The binder covers a patch of a GFA family protein from a Verrucomicrobiota bacterium, where short strands meet loops rich in glycine and cysteine. All structures and binding effects here are computed, and none is measured.

Target sequence: MEIAGGCLCGGTRYVLKVAPFSLVDCHCHDCRRSCGAPCVTWGSVRRADLIIGGREPRKVAHAGRIRSFAACCGTHLFFEESSDSETIDVTIASLDDPAPFAPQKVIWLEDKLPWVVIDQSLPSFPRSSAEGESKKNKTEKVKKSYKGSNGIEK

Starting binder, an 88-residue miniprotein: QSFRERMSEVMRELLEEIRKIDIEDDDIDILKSYAHAFDNGFEPTRDAIEAIIELLERIAEKFREEGNEEAADIAEELLEIFREELAR

Structure prediction before any mutation:
């Protein structure tokens, strides 16, 4: 079965040709503000593995990053580090069936709202996962995440 | 017969004809995603109906150009169902 998702109203749909990777919960300020949510779950695919149909999303450039929103209803669908980045991120919550794609790590913990509870068993990082080891497991190698950050600021 | 019942019946027929055609096409992938969404209770807005109409117009044209007349006929039948719903 195809992995598909879309916006609230159905005017924009997308299909992932492969399962998304780099599944993270991002608590950064920009993700919180852009989605109106305490955190955002992201998954990555290569650009060639994302098919977009229906109404073209509206792209918003901010702090050197690009966020795509459904032009019809405002659903936050995609995130890109740049217009030519190798991968594109999708909001896991916008998938038709997001349940199989649980986050594998938590990033930007320093921006986490104090009343939000996280899964303590997951590796967590003060900023992007590329900046350092998890507070939960300092010896475990940390994979880079692009979501909501450019390293130290955001 | 309700919009949902008519649409689901004709969508199923269209997808069955598409299965007989060995073609890779992004519009068909998007159509299949809508079909799955409808099977799971999706309630389309006017924006969604407009998007589906545009999608079916492209699909029907492609089938006509390729000589897939039966699939094109079914796509046009489905297109009319969505056009009627948009007009309500």
């Amino acid at each position: 079965m195809e992995i598909a998702g879309g916006c609230l109203c159905g005017g924009t749909r997308y299909v992932l040709k492969v399962a998304p990777f780099s599944l993270v919960d991002c608590h950064c300020h920009d993700c919180r503000r852009s989605c109106g949510a305490p955190c955002v779950t992201w998954g990555s695919v290569r650009r060639a593995d994302l098919i977009i149909g229906g109404r073209e999303p509206r792209k918003v450039a901010h702090a050197g990053r690009i966020r795509s929103f459904a032009a019809c209803c405002g659903t936050h669908l995609f995130f890109e580090e740049s217009s030519d980045s190798e991968t594109i991120d999708v909001t896991i919550a916008s998938l038709d069936d997001p349940a199989p794609f649980a986050p594998q790590k938590v990033i930007w913990l320093e921006d986490k709202l104090p009343w939000v509870v996280i899964d303590q068993s997951l590796p967590s990082f003060p900023r992007s996962s590329a900046e350092g080891e998890s507070k939960k497991n300092k010896t475990e190698k940390v994979k880079k995440s692009y979501k909501g950050s450019n390293g130290i600021e955001k | 017969q309700s919009f949902r019942e008519r649409m689901s019946e004709v969508m199923r027929e269209l997808l069955e004809e598409i299965r007989k055609i060995d073609i890779e096409d992004d519009d068909i992938d998007i159509l299949k995603s809508y079909a799955h969404a409808f099977d799971n209770g999706f309630e389309p807005t006017r924006d969604a109906i407009e998007a589906i109409i545009e999608l079916l117009e492209r699909i029907a044209e492609k089938f006509r150009e390729e000589g897939n007349e039966e699939a094109a006929d079914i796509a046009e039948e489905l297109l009319e169902i969505f056009r009627e719903e948009l007009a309500r």

At the start, binder helix 2 lies across the target's strand residues R13, Y14, I51 and G53. The following binder loop meets target C9 and G10, and helix 3 reaches target G10, G11, R55 and C72. Each step alters the incumbent, the best design so far, and substitutions always refer to the binder.

The first step is Y34→W in helix 2, where the tyrosine hydrogen-bonds to the backbone of target G10 and rests against target R13. The predicted hold on the target is far looser. No reliable binding mode emerges, so contacts cannot explain the loss. The larger ring may be hard to accommodate among the starting neighbours.

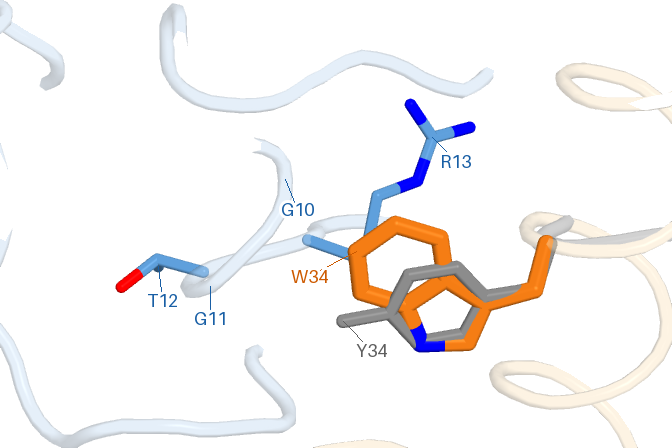
Y34→W overlaid on the earlier pose near target G10 and R13, with the old side chain gray, the new one orange and target residues blue. Each close-up shows one of several predicted models, with close polar atoms joined by dashes; the text counts only contacts that most of the models share.

F42→I changes a loop residue whose ring covers target C9 and G10. Computed binding decreases sharply. The variant has no dependable placement, and a shorter, branched side chain may be a poor cover for this stretch of backbone.

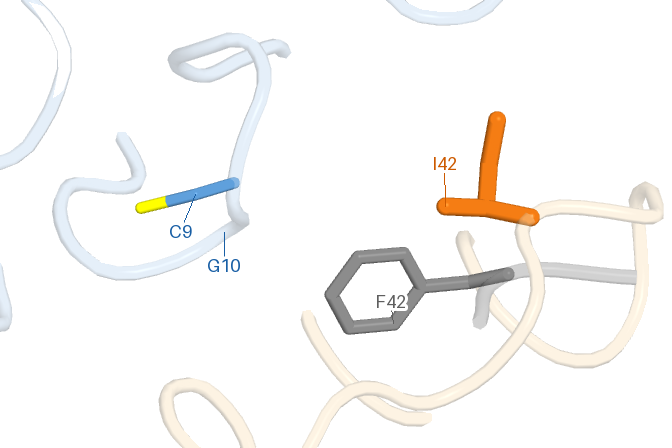
F42→I overlaid on the earlier pose beside target C9 and G10.

D29→A, Y34→W and F42→R come together. D29, in helix 2, touches target I51 and sits near the like charge of target E2, while Y34 and F42 flank target G10. The set improves predicted affinity and becomes the incumbent. A29 only grazes the target, W34 keeps the G10 hydrogen bond and R13 contact while adding target G54, and R42 brushes target C7. Binder D47 also gains target C9. Relief of charge repulsion plausibly helps, and since W34 failed alone, its value seems to depend on the accompanying changes.

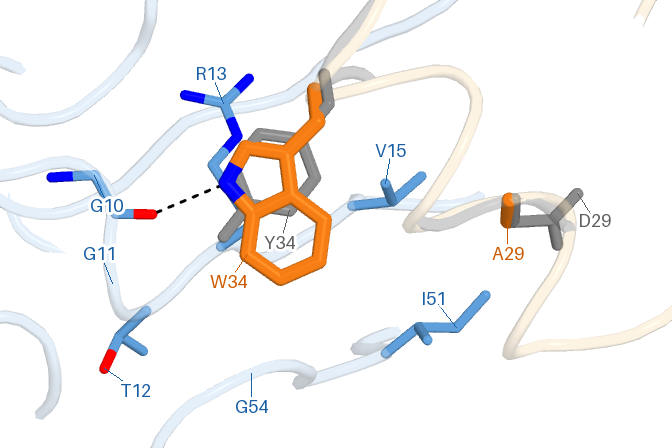
Y34→W and D29→A with target G10, R13, V15, I51 and G54.

R42→Y replaces the arginine that brushes target C7. Modelled affinity moves downward. The tyrosine lies against target C9 and G10 and hydrogen-bonds to their backbone, while binder D47 loses C9. The added contacts do not account for the decline, though a ring here may sit poorly alongside W34.

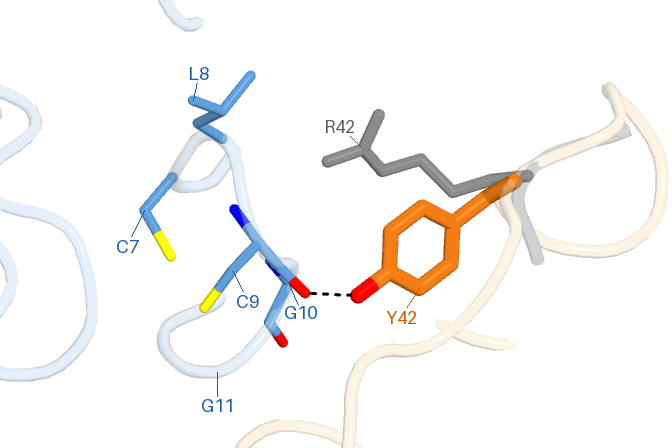
R42→Y beside target C7 through G11.

The next step combines W34→D, T45→L and E50→W. W34 spans target G10, R13 and G54, loop residue T45 hydrogen-bonds to the backbone of target C9, and E50 in helix 3 forms a salt bridge with target R55. The combination appears highly detrimental to predicted binding. No credible complex forms in the model. Each substitution removes a polar interaction partner, so the blame cannot be assigned to one.

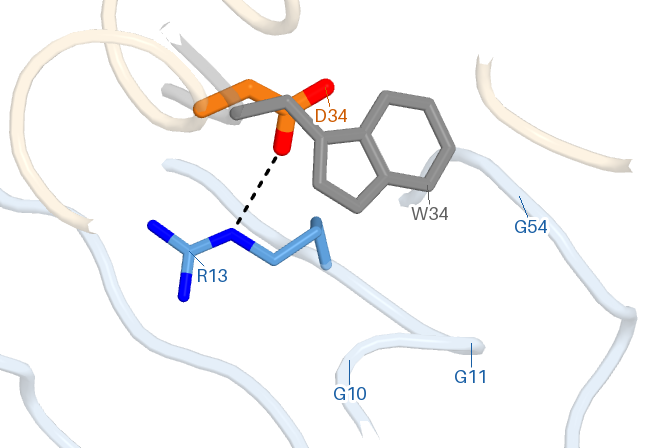
W34→D with target G10, G11, R13 and G54.

R42→F trades the light touch on target C7 for the original phenylalanine. Relative to the incumbent, it is predicted to bind worse. The ring again covers target C9 and G10, yet like tyrosine it falls short of arginine. With W34 present, a flexible, charged side chain seems to suit this position better.

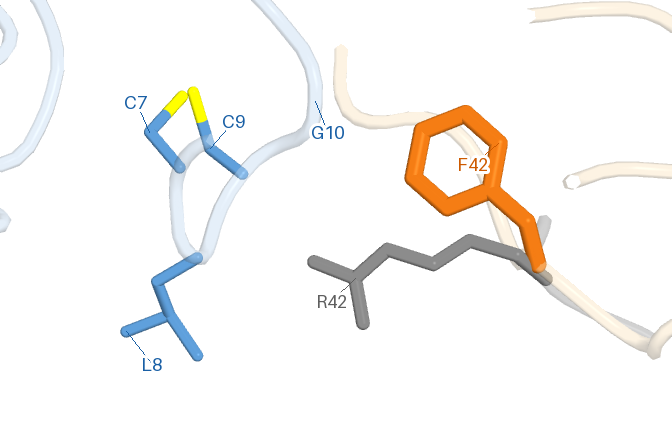
R42→F beside target C7 through G10.

A29→L, E50→G and A51→F follow. A29 skims target E2, V15 and I51, E50 pairs with target R55, and A51 in helix 3 sits against target G54. The computed hold is much looser. L29 meets target K17, F51 contacts target G54 and R55, and G50 loses the salt bridge. Binder D26 gains a salt bridge to target K17, but I30 leaves target R13 and T45 loses its hydrogen bond to target C9. The added bulk may push the binder out of register, and glycine may weaken the helix.

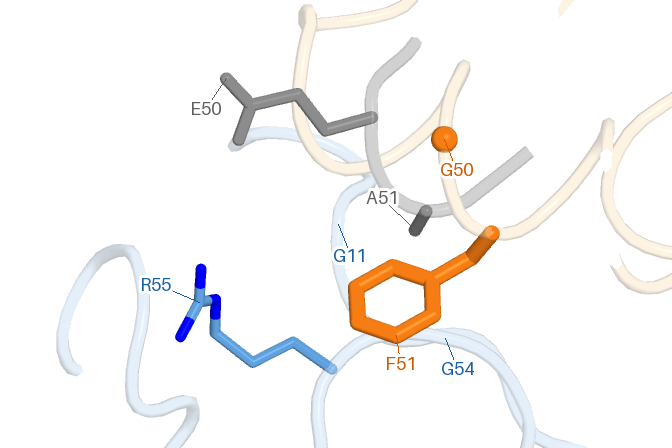
A51→F and E50→G near target G11, G54 and R55.

S33→K, R42→A and A48→L are tried together. S33 in helix 2 hydrogen-bonds with target R13, R42 brushes target C7, and A48 in helix 3 rests on target G10. Predicted binding shows a large decrease. The binder finds no trustworthy position. Lysine beside the positive R13 is a plausible cause, but it is not tested separately.

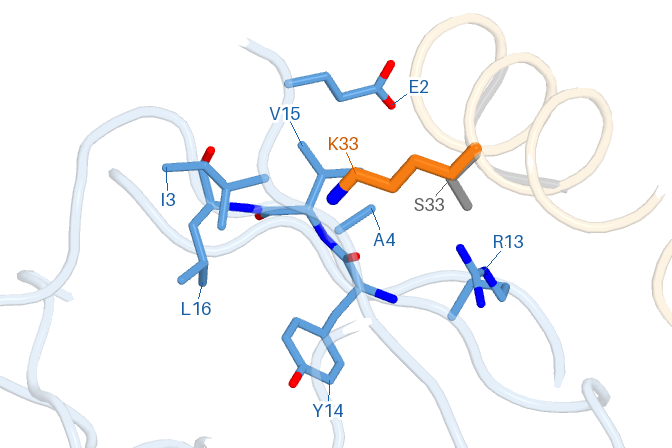
S33→K overlaid on the earlier pose near target R13, Y14 and V15.

T45→V alters the threonine that both touches target C9 and hydrogen-bonds to its backbone. It greatly weakens predicted affinity. Valine keeps the touch but cannot make the bond, and binder W34 loses target G54. Because the two side chains are nearly the same shape, the hydroxyl is probably what matters.

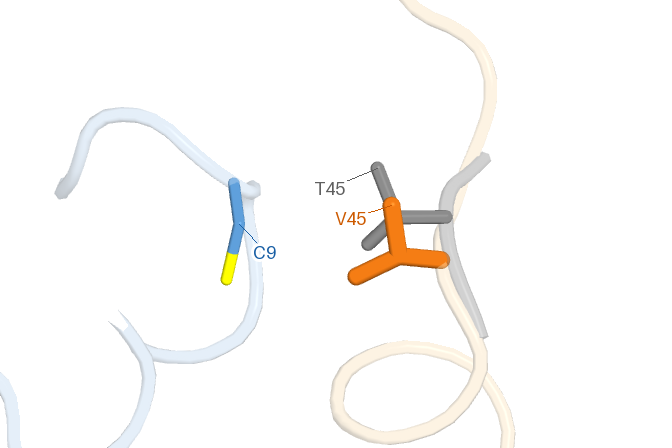
T45→V beside target C9.

R42→I and T45→V change the loop residues facing target C7 and C9. Modelled affinity moves far downward. No convincing arrangement remains. This fits the loss of the threonine hydroxyl, although the isoleucine's share is unknown.

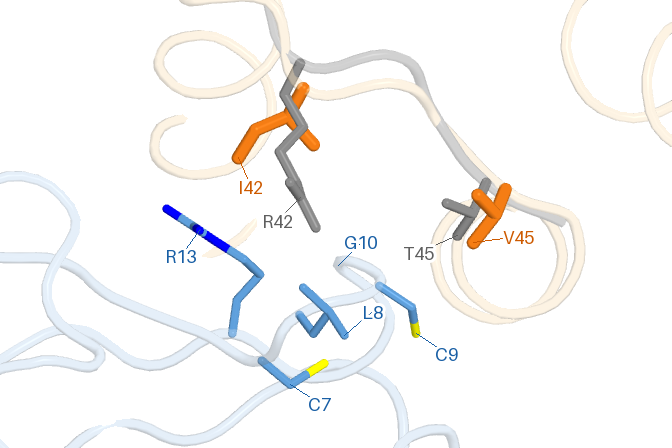
R42→I and T45→V overlaid on the earlier pose near target C7 through G10.

D26→P, W34→Y and R42→F make up the next step. D26 in helix 2 touches target I51, W34 spans target G10, R13 and G54, and R42 lies by target C7. The set appears about neutral for predicted binding, and the incumbent stays. P26 keeps only a faint touch on I51, Y34 retains G10 and R13, and F42 covers target C9 and G10. Since F42 is costly beside W34, positions 34 and 42 may work as a pair, though the proline could also compensate.

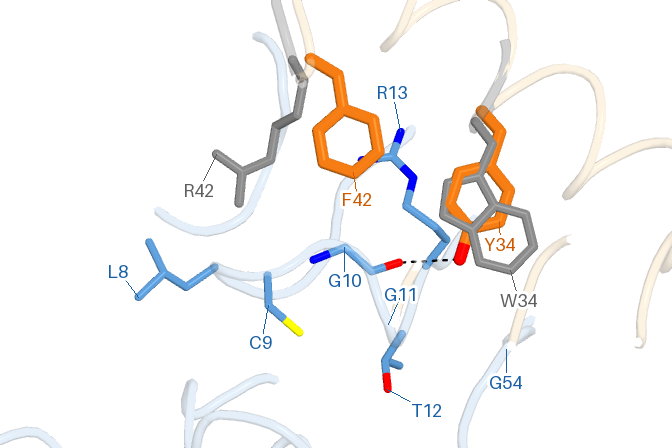
W34→Y and R42→F with target C9, G10, R13 and G54.

D26→Y and K32→H both fall in helix 2, where D26 touches target I51 and K32 has no lasting partner on the target. The variant is expected to bind far worse than the incumbent. Y26 still meets I51 and H32 stays unengaged, so the contacts leave the drop unexplained.

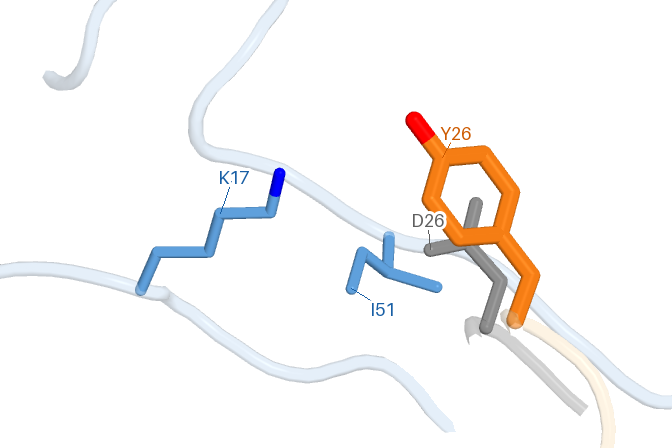
D26→Y near target K17 and I51.

W34→D, now alone, removes the ring that contacts target R13 and G54 and hydrogen-bonds to target G10. The predicted hold is looser. Aspartate forms a salt bridge with R13 but gives up the other contacts, while binder I30 loses target I52 and binder A51 loses target G54. Charge pairing apparently cannot replace a broad ring that also bonds to the backbone.

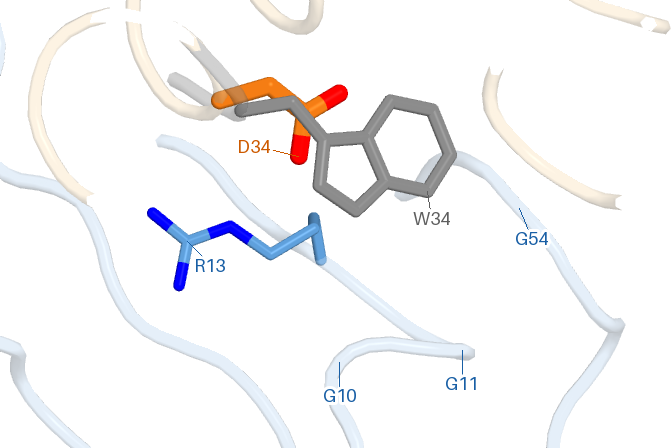
W34→D among target G10, G11, R13 and G54.

D26→K, D47→K and A48→K replace residues touching target I51, target C9 and C72, and target G10, respectively. Computed binding decreases steeply. The model yields no settled complex. Added positive charge probably suits a surface bearing R13 and R55 poorly, but the individual effects are unresolved.

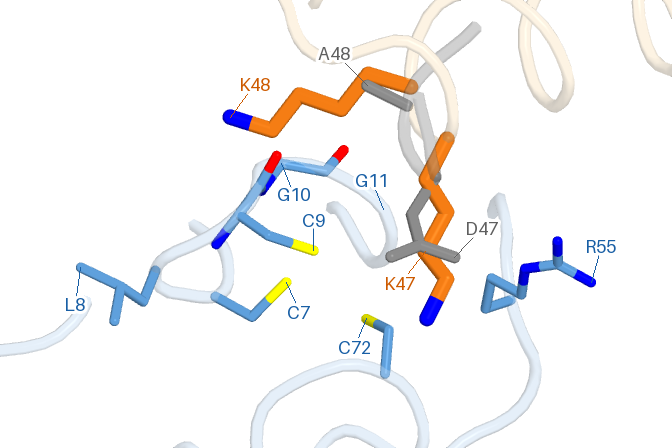
D47→K and A48→K overlaid on the earlier pose near target C9, G10, R55 and C72.

A48→M lengthens the side chain resting on target G10. It improves predicted affinity and is carried forward. Methionine keeps the same partner, while binder D47 loses target C72 and binder A51 loses target G54. The contacts alone do not explain the gain, but a flexible nonpolar chain may cover the exposed glycine backbone more fully.

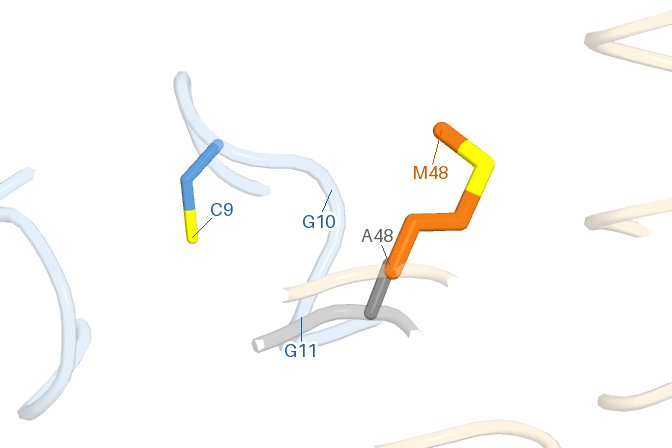
A48→M beside target C9, G10 and G11.

A37→L and L55→T are paired. A37 in helix 2 grazes target R13 and D96, and L55 in helix 3 makes no persistent target contact. Modelled affinity moves upward, and both substitutions join the incumbent. L37 settles against R13, T55 lightly meets target G54, and the contacts of D47 with target C72 and A51 with target G54 return. Leucine may shield the nonpolar stem of the arginine, though neither substitution is isolated.

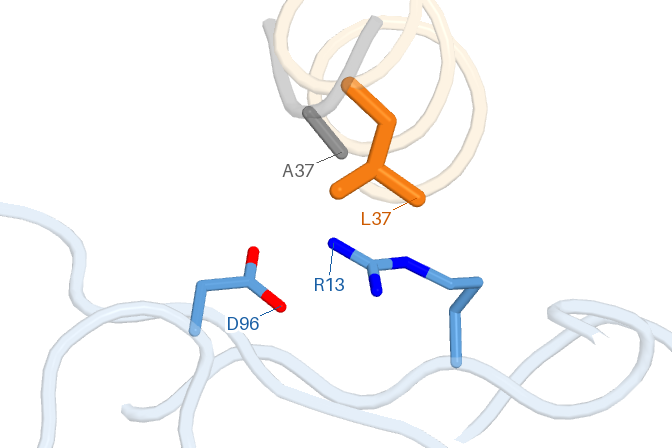
A37→L near target R13 and D96.

E50→Q and E54→D alter helix 3 glutamates that each form a salt bridge with target R55. The pair appears detrimental to predicted binding. Neither new residue keeps a stable target contact. Glutamine lacks the charge and aspartate is shorter, suggesting that R55 is best met with both charge and reach.

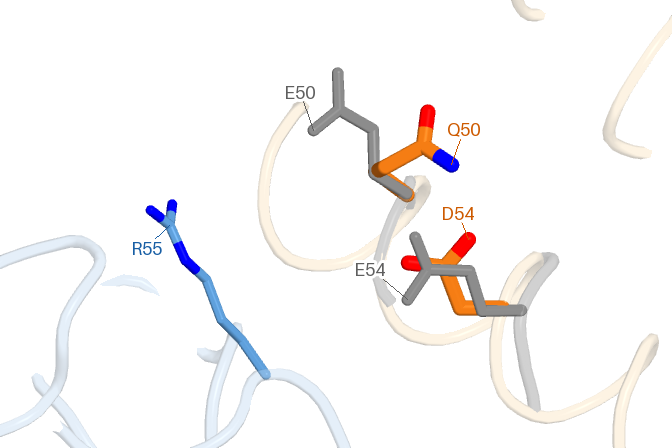
E50→Q and E54→D near target R55.

The best design overall carries D29→A, Y34→W, A37→L, F42→R, A48→M and L55→T. It is predicted to bind far better than the start, with a confidently modelled interface in which R42 now hydrogen-bonds to the backbone of target L8 and C9.

Final binder: QSFRERMSEVMRELLEEIRKIDIEDDDIAILKSWAHLFDNGREPTRDMIEAIIETLERIAEKFREEGNEEAADIAEELLEIFREELAR

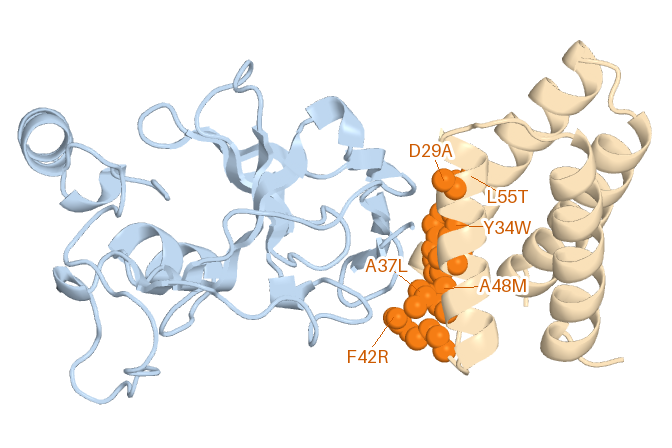
The final complex, with the target pale blue, the binder pale orange and side chains that differ from the start shown as orange spheres.

On this target, the predictions favor a binder that hydrogen-bonds to the exposed backbone from L8 to G10 and covers it with nonpolar surface. That means the threonine hydroxyl at binder position 45, an aromatic hydrogen-bond donor at 34 and methionine at 48. Tryptophan at 34 does best with arginine at 42, while tyrosine with phenylalanine is comparable in the one setting tested. Target R13 is held by the small, polar S33 and enclosed by I30, W34 and L37. Target R55 is met by binder D47 and the long acidic side chains of E50 and E54, and alanine at 29 avoids placing an acid beside target E2.

The predictions argue against losing the hydroxyl at 45, putting aspartate at 34, pairing W34 with a ring at 42, or weakening the salt bridges to target R55. Less certainly, because they are tested only in combinations, they also disfavor lysines near the target's arginines, isoleucine at 42 beside V45, and bulky residues at binder positions 26, 29 and 51.